The target was a GST N-terminal domain-containing protein from Oceanospirillaceae, possibly a single domain of it, with this sequence: MKYALYYYDSCPFCQRVLRVLPNVNVPVEKRNVAQHAHFRNEQYAATHRTTVPCLLIEDGDQQQWMFESADIIRYLQTL

The starting binder was a nanobody of 122 residues: ELQLVESGGGLVQAGGSLTVSCAASGRTIRIFILAWSRQAPGKERELVAGIINPGLTKYADTVKGRFTISRDNAKNTLYLQMNSLKPEDTAMYYCAAGRVGGLLRESDYDYWGQGTQVTVSG

In silico complex, binder last:
């Protein structure tokens, strides 16, 4: 399982997720969509949504895209 | 490809309890967001419960406190325990799975079962 967080720094809901990352037991890659347009483009291509925070969950070639900061936080805290 | 088959529906008296099950095949449910939706005659489908592995749950206000969603990844099965049933809970109940979304958004679910009928009399 690999994890990536799509975010930008001024987003308050993103900051809620970022604050829990140090206590999460798995590596979470940070993908800043404001600094790197290709992250925004890949999120939109996969989900047709641009809202952040968004967590990408990868299991081999299978992908799951999770939205809602509260759901993302609860999921990360169960890992 | 993921296939979903519901079972366990039936007729139950108001105030009673019933468990419906959703057997998945073709793929593991482990990475999917899973949900139960229902559709009463003449109404739109509505999501009533959603679950993320390992066990993060959300419920519609109309069923909160009465319904419990659960999953068994080893058995590749999703469950809905329904307690304190009311006539307004009468509906076709559908199992759903998706890879994108936030639990209680019906358009985020890509895989759907054929449904199991739950009828609450009284």
């Amino acid at each position: 399982m690999k994890y990536a967080l799509y975010y930008y720094d001024s987003c308050p809901f993103c900051q809620r997720v970022l604050r829990v990352l140090p206590n999460v037991n798995v590596p979470v890659e940070k993908r800043n969509v404001a600094q790197h347009a290709h992250f925004r483009n890949e999120q939109y291509a996969a989900t047709h949504r641009t809202t952040v925070p968004c967590l990408l969950i990868e299991d081999g070639d299978q992908q799951q895209w999770m939205f809602e900061s509260a759901d993302i936080i609860r999921y990360l805290q169960t890992l | 490809e993921l296939q979903l088959v519901e079972s366990g529906g039936g007729l139950v008296q108001a105030g009673g309890s019933l468990t419906v099950s959703c057997a998945a095949s073709g793929r593991t449910i482990r990475i999917f967001i899973l949900a139960w939706s229902r559709q009463a005659p003449g109404k739109e489908r509505e999501l009533v419960a959603g679950i993320i592995n390992p066990g993060l749950t959300k419920y519609a206000d109309t069923v909160k406190g009465r319904f419990t969603i659960s999953r068994d990844n080893a058995k590749n099965t999703l469950y809905l325990q329904m307690n304190s049933l009311k006539p307004e809970d009468t509906a076709m109940y559908y199992c759903a799975a998706g890879r994108v979304g936030g639990l209680l958004r019906e358009s985020d679910y890509d895989y759907w079962g054929q449904g199991t009928q739950v009828t609450v009399s009284g």

The site centred on the target's strand from Gln62 to Met66, the following loop residues Phe67 and Glu68, and a helical face bearing Asp71, Arg74, Tyr75 and Thr78. It also took in Met1, Ile57 to Asp59, and a patch around Thr47 and Arg49. Numbering is sequential along each chain and follows no antibody scheme.

All structures and outcomes were computed rather than measured, by comparing how modelled interfaces scored. Each design was made from the best so far, called the parent. The starting nanobody could not be placed reliably on the target.

The first design put proline in place of Gly101 and arginine in place of Leu103, both in the binder's CDR3 loop, and was inferior by the score. Neither it nor the parent had a trustworthy pose, so contacts could not explain the difference.

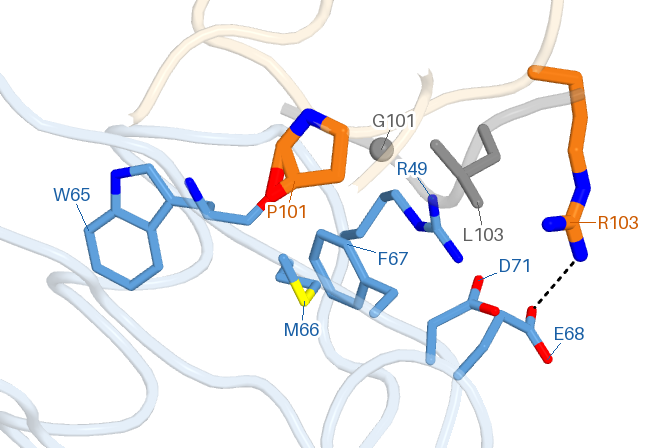
Binder Pro101 and Arg103 are shown near target Trp65, Phe67, Glu68 and Asp71, with old side chains gray, new ones orange and target residues blue. Here and below, any dashes link polar atoms that lie close in one sampled model; some don't hold up in repeat predictions, and the text doesn't count them.

Isoleucine in place of Gly101, valine in place of Leu103 and leucine in place of Asp108 were together predicted to be harmful. This more hydrophobic CDR3 left the pose unresolved, and no single substitution could be blamed.

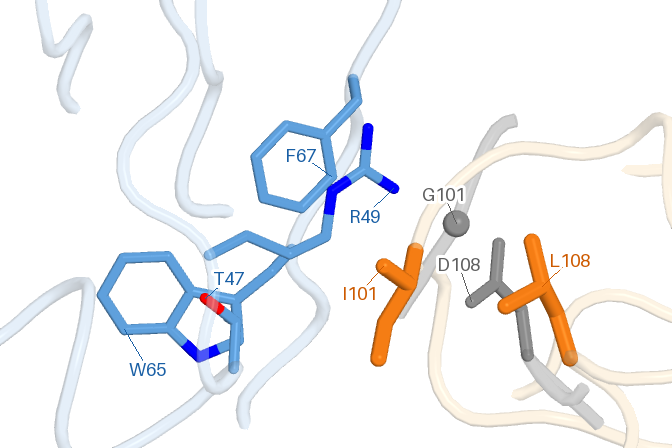
Binder Ile101 and Leu108 are shown with target Thr47, Arg49, Trp65 and Phe67.

Proline in place of Gly102, also in CDR3, was expected to reduce affinity. Proline restricts a backbone that glycine leaves flexible, but with the placement still uncertain, that was only a possible cause. The starting sequence remained the parent.

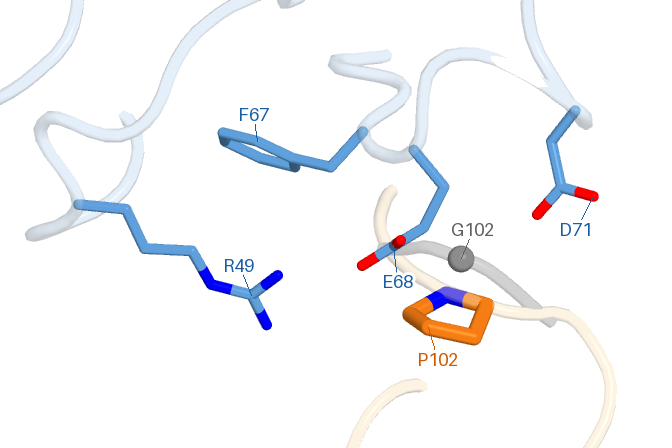
Proline replaces binder Gly102 near target Arg49, Phe67, Glu68 and Asp71.

Leucine in place of Ile31, in CDR1, was superior by the score and was carried forward. The nanobody now took a defined position, with Leu31 nestled against target Met1, Glu58, Asp59, Gln62 and Gln63. Leucine is the same size as isoleucine but branches farther from the backbone, so shape probably mattered, although there were no reliable earlier contacts to compare.

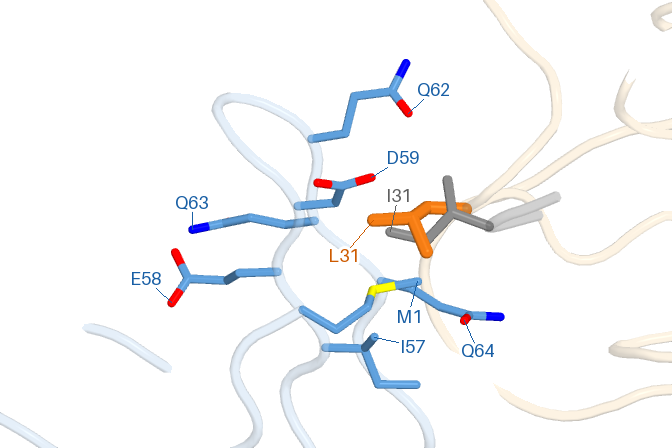
Leucine replaces binder Ile31 beside target Met1, Glu58, Asp59, Gln62 and Gln63.

The next design, with leucine in place of Arg99 in CDR3, was expected to enhance affinity and became the parent. Both residues made a main-chain hydrogen bond with target Trp65, but leucine also lay against target Gln64. Binder Gly101 gained a main-chain bond with target Phe67, while binder Gly55 lost its bond to target Arg74. The shorter, uncharged side chain may have helped CDR3 pair along the target's strand.

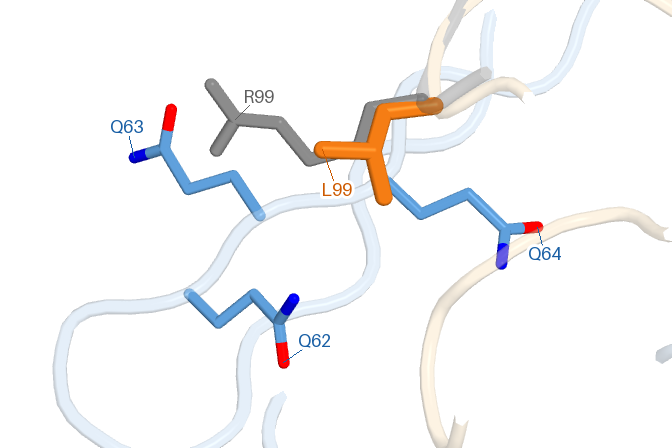
Leucine replaces binder Arg99 alongside target Gln62, Gln63 and Gln64.

In CDR2, tryptophan in place of Leu56 was predicted to be harmful. Leucine had rested on Arg74 and Tyr75 of the target's helix, whereas tryptophan met Asp71 and Arg74. The bulky ring apparently could not reproduce leucine's fit against the tyrosine, and leucine stayed.

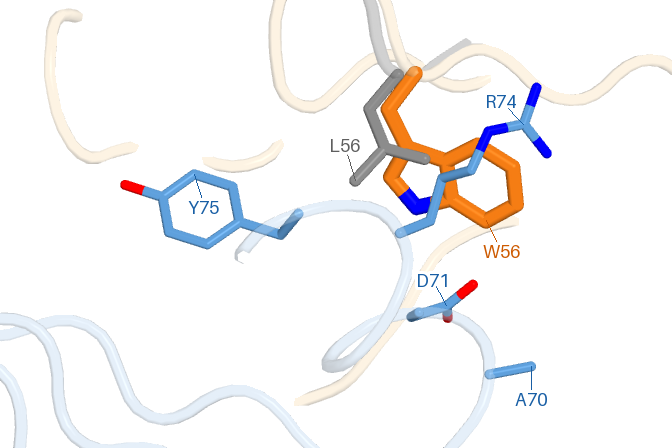
Tryptophan replaces binder Leu56 near target Asp71, Arg74 and Tyr75.

Alanine in place of Thr57, also in CDR2, was predicted to be harmless but offered no advantage, so the parent stood. Threonine's backbone had hydrogen-bonded to target Arg74, and alanine made no consistent contact. Neither that bond nor the threonine side chain seemed essential here.

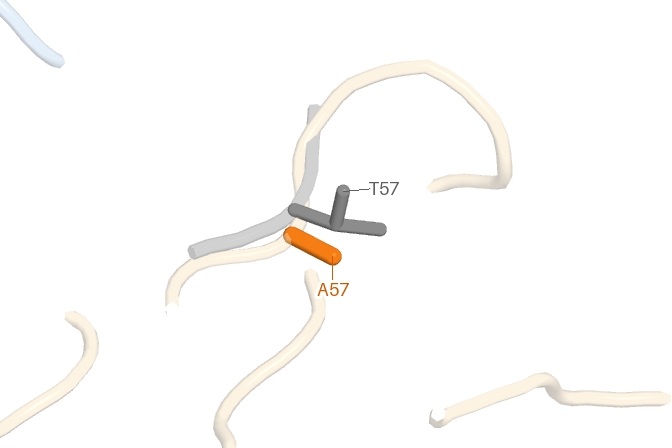
Alanine replaces binder Thr57, with no target residue near enough to be drawn.

A design combining arginine in place of Gly55 and alanine in place of Thr57 in CDR2 with threonine in place of Gly98 in CDR3 was superior by the score, and all three were kept. Gly55 had only grazed target Arg74 and Thr78, whereas Arg55 lay against Thr78 and hydrogen-bonded to its backbone. Position 57 went from bonding with target Arg74 to brushing it, and position 98 had no lasting contact before or after. Elsewhere, binder Leu103 gained packing and a backbone hydrogen bond with target Asp71. Arginine's long reach and hydrogen-bond donors plausibly suited the end of the helix, but its contribution was not isolated.

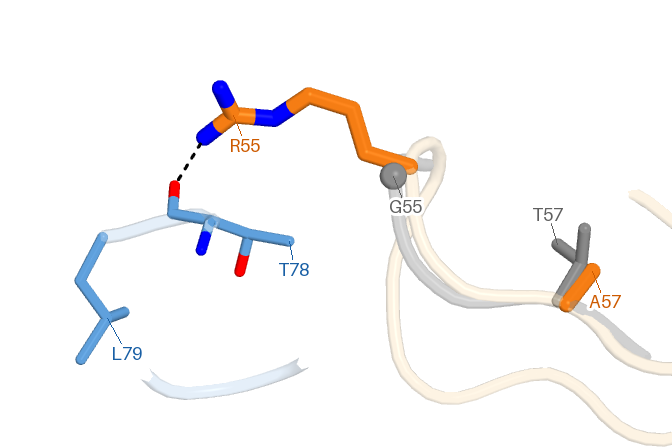
Binder Arg55 and Ala57 are shown with target Thr78 and Leu79.

Aspartate in place of both Gly102 and Leu103, with glutamate in place of Arg105, was expected to reduce affinity sharply. In the parent's CDR3, Gly102 had skimmed target Phe67, Glu68 and Asp71, Leu103 had engaged Asp71, and Arg105 had formed a salt bridge with Glu68, despite lying near target Arg49. Now Asp102 pressed against Glu68, both new aspartates sat near Asp71, and Glu105 had no stable partner. Binder Leu31 also lost a backbone hydrogen bond to target Gln64. Repulsion from this acidic patch and loss of the salt bridge were the likely causes, and none of the substitutions was retained.

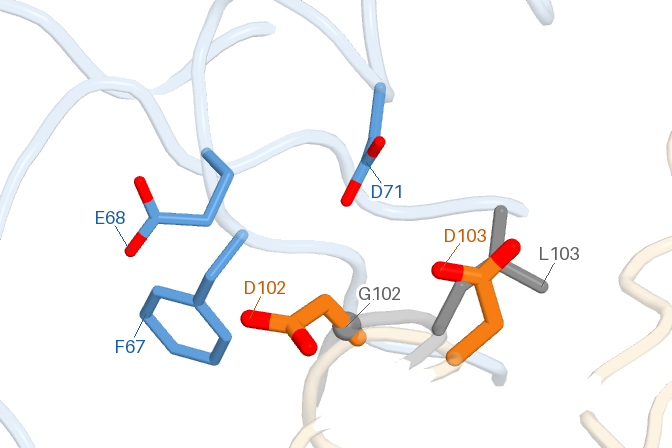
Binder Asp102 and Asp103 are shown with target Phe67, Glu68 and Asp71.

Leucine in place of Ile33, in CDR1, was predicted to be helpful and entered the parent. Either side chain lay against target Gln64, and binder Leu103 ceased to pack against target Asp71. The contacts did not account for the gain.

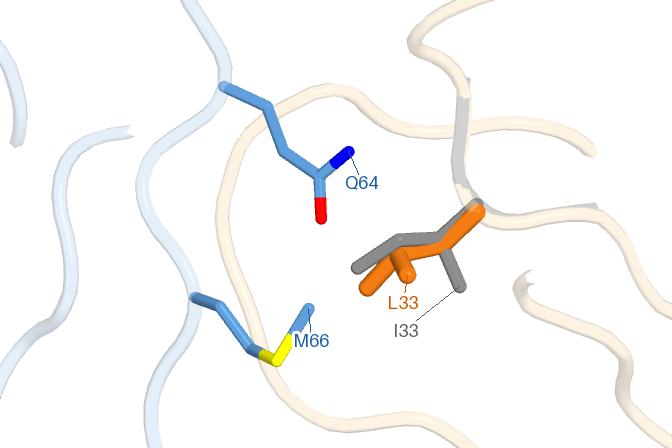
Leucine replaces binder Ile33 next to target Gln64 and Met66.

Tyrosine in place of Thr28 and methionine in place of Leu31 in CDR1, with leucine in place of Ile52 in CDR2, left the score about level and were not adopted. Tyr28 gave up threonine's faint contact with target Gln62. Met31 occupied much the same patch as leucine, exchanging target Gln63 for target Ile57 and keeping the backbone bond to Gln64. Leu52 retained target Tyr75 but lost Met66, while binder Leu103 settled back against target Asp71. The substitutions may each have been neutral, or their effects may have cancelled.

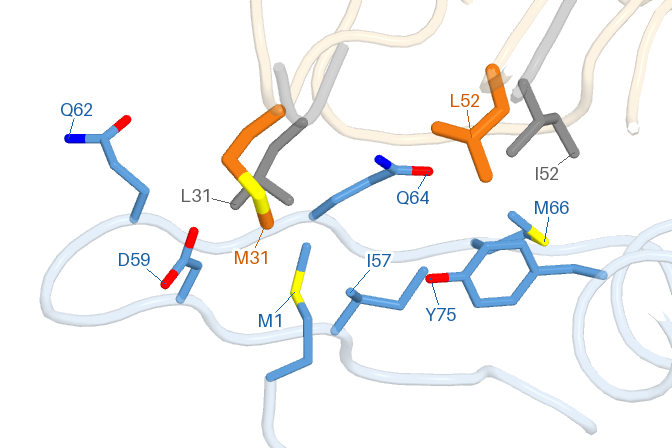
Binder Met31 and Leu52 are shown with target Met1, Ile57, Gln62, Met66 and Tyr75.

Pairing leucine in place of Ile52 with glycine in place of Asn53 was expected to enhance affinity, and both were carried forward. Here Leu52 touched target Met66 and Tyr75, as isoleucine had, while Gly53 surrendered asparagine's hydrogen bond to target Thr78. CDR3 contacts shifted too: Thr98 gained a backbone bond to target Gln64, Leu103 traded its backbone bond to target Asp71 for packing, and Val100 came off target Phe67. Glycine may have let CDR2 adopt a less strained shape, though neither substitution was tested alone.

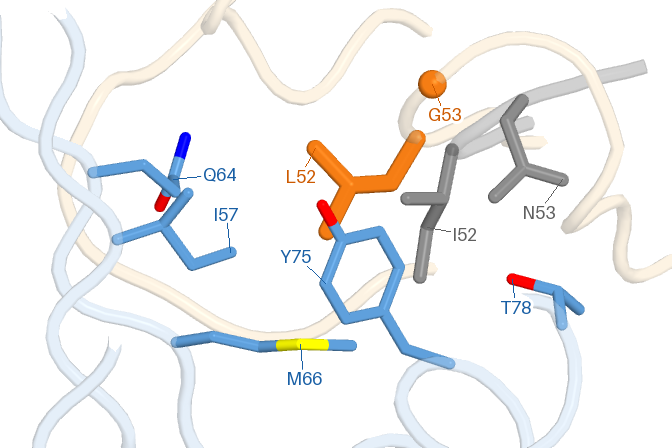
Binder Leu52 and Gly53 are shown with target Met66, Tyr75 and Thr78.

Lysine in place of Arg105, in CDR3, made no appreciable difference to predicted affinity, and arginine stayed. Lysine preserved the salt bridge with target Glu68 and also lay against it, suggesting that positive charge mattered more than the group carrying it.

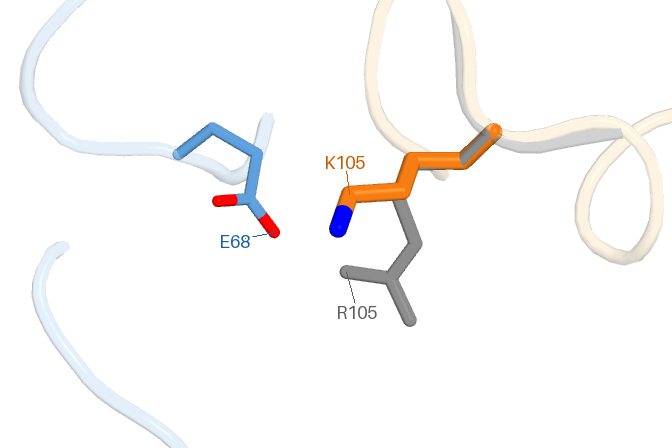
Lysine replaces binder Arg105 beside target Glu68.

With aspartate in place of Leu33, in CDR1, the design was far inferior by the score and was dropped. Leucine had packed against target Gln64, but now the nanobody could no longer be positioned with confidence. Burying a carboxylate where isoleucine and leucine had both fitted was probably too costly.

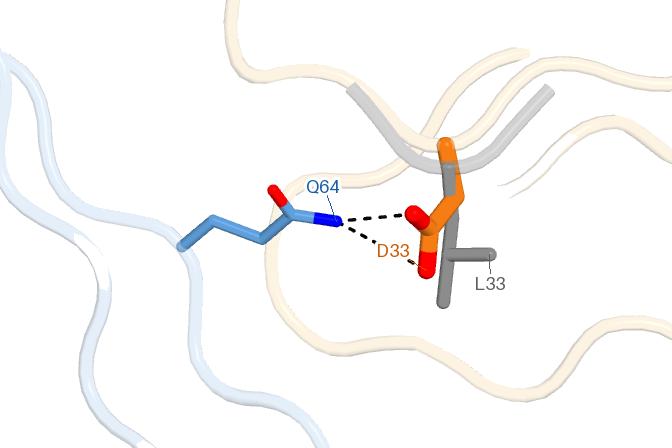
Aspartate replaces binder Leu33 near target Gln64.

Proline in place of Ala57 was predicted to be harmful, so alanine remained. In this parent, the backbone at 57 hydrogen-bonded to target Arg74, and proline preserved that bond. Its CDR2 neighbours changed, however: Leu52 exchanged target Tyr75 for Asp71, and Arg55 lost both its packing and its hydrogen bond at target Thr78, which Leu56 now touched. Since threonine and alanine had performed alike, the rigid ring may have distorted the loop.

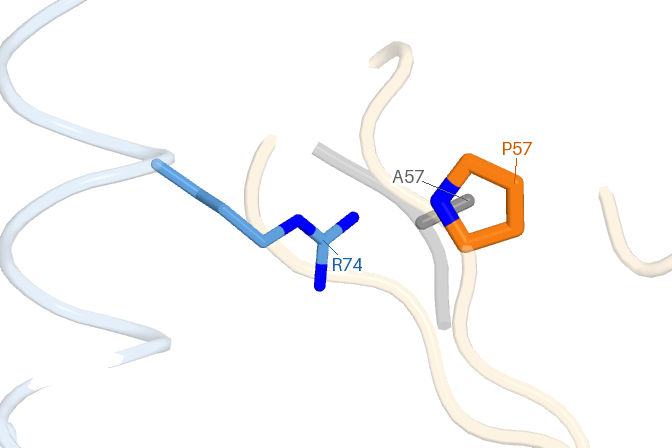
Proline replaces binder Ala57 beside target Arg74.

Arginine in place of Thr28, in CDR1, was neutral by the score and was not kept. Both residues made only glancing contact with target Gln62, consistent with a position at the rim of the interface.

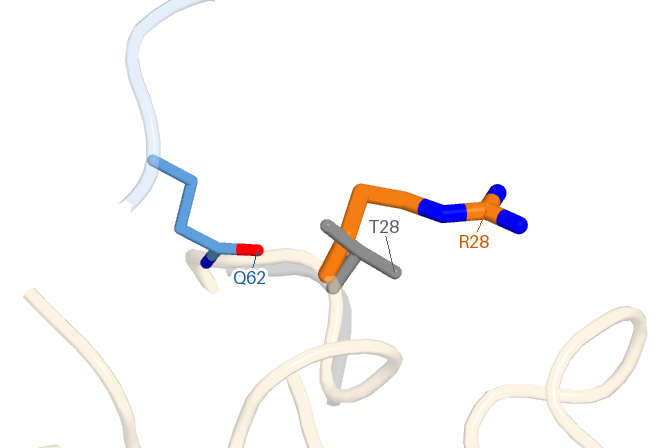
Arginine replaces binder Thr28 near target Gln62.

The best design overall carried Leu31, Leu33, Leu52, Gly53, Arg55, Ala57, Thr98 and Leu99. It was far superior to the start by the score and had a confidently modelled interface. Its sequence was: ELQLVESGGGLVQAGGSLTVSCAASGRTIRLFLLAWSRQAPGKERELVAGILGPRLAKYADTVKGRFTISRDNAKNTLYLQMNSLKPEDTAMYYCAATLVGGLLRESDYDYWGQGTQVTVSG

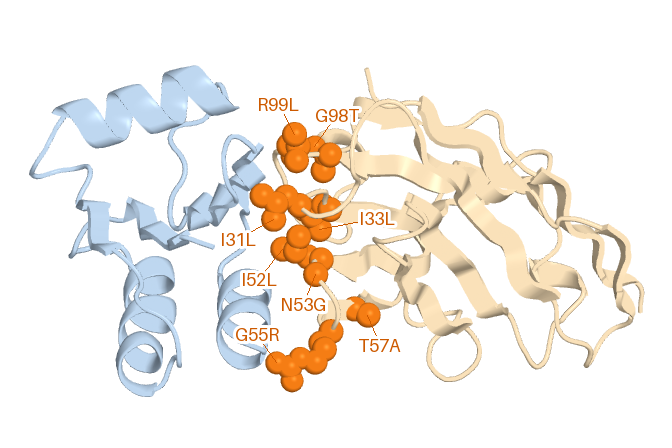
The final complex is shown with the target pale blue, the binder pale orange and side chains that differ from the start as orange spheres.

Taken together, the predictions favored a binder whose CDR3 backbone, at positions 98, 99 and 101, hydrogen-bonded along target Gln64, Trp65 and Phe67, with aliphatic side chains packed around that stretch. The clearest evidence was for leucine at binder positions 31, 33 and 99, each helpful as a single substitution. Leu31 occupied the patch by target Met1 and Gln62, Leu33 covered target Gln64, and the unchanged Val100 rested on target Thr47 and Trp65. Toward the helix, the favored CDR2 set Leu52 against target Met66 and Tyr75, Leu56 against Arg74 and Tyr75, and Arg55 at Thr78, with glycine at 53, although support for positions 52, 53 and 55 came only from combined substitutions.

Around this core, the predictions favored complementary charge, with arginine or lysine at binder position 105 facing target Glu68. Binder Arg30, Lys58 and Asp108 formed modelled salt bridges with target Asp59, Asp71 and Arg49, respectively, but none was varied alone. Binder position 28 appeared tolerant. The predictions argued most strongly against aspartate at binder position 33 and a cluster of acids at 102, 103 and 105. They also disfavored tryptophan at 56, proline at 57 or 102, and both combinations that replaced Gly101.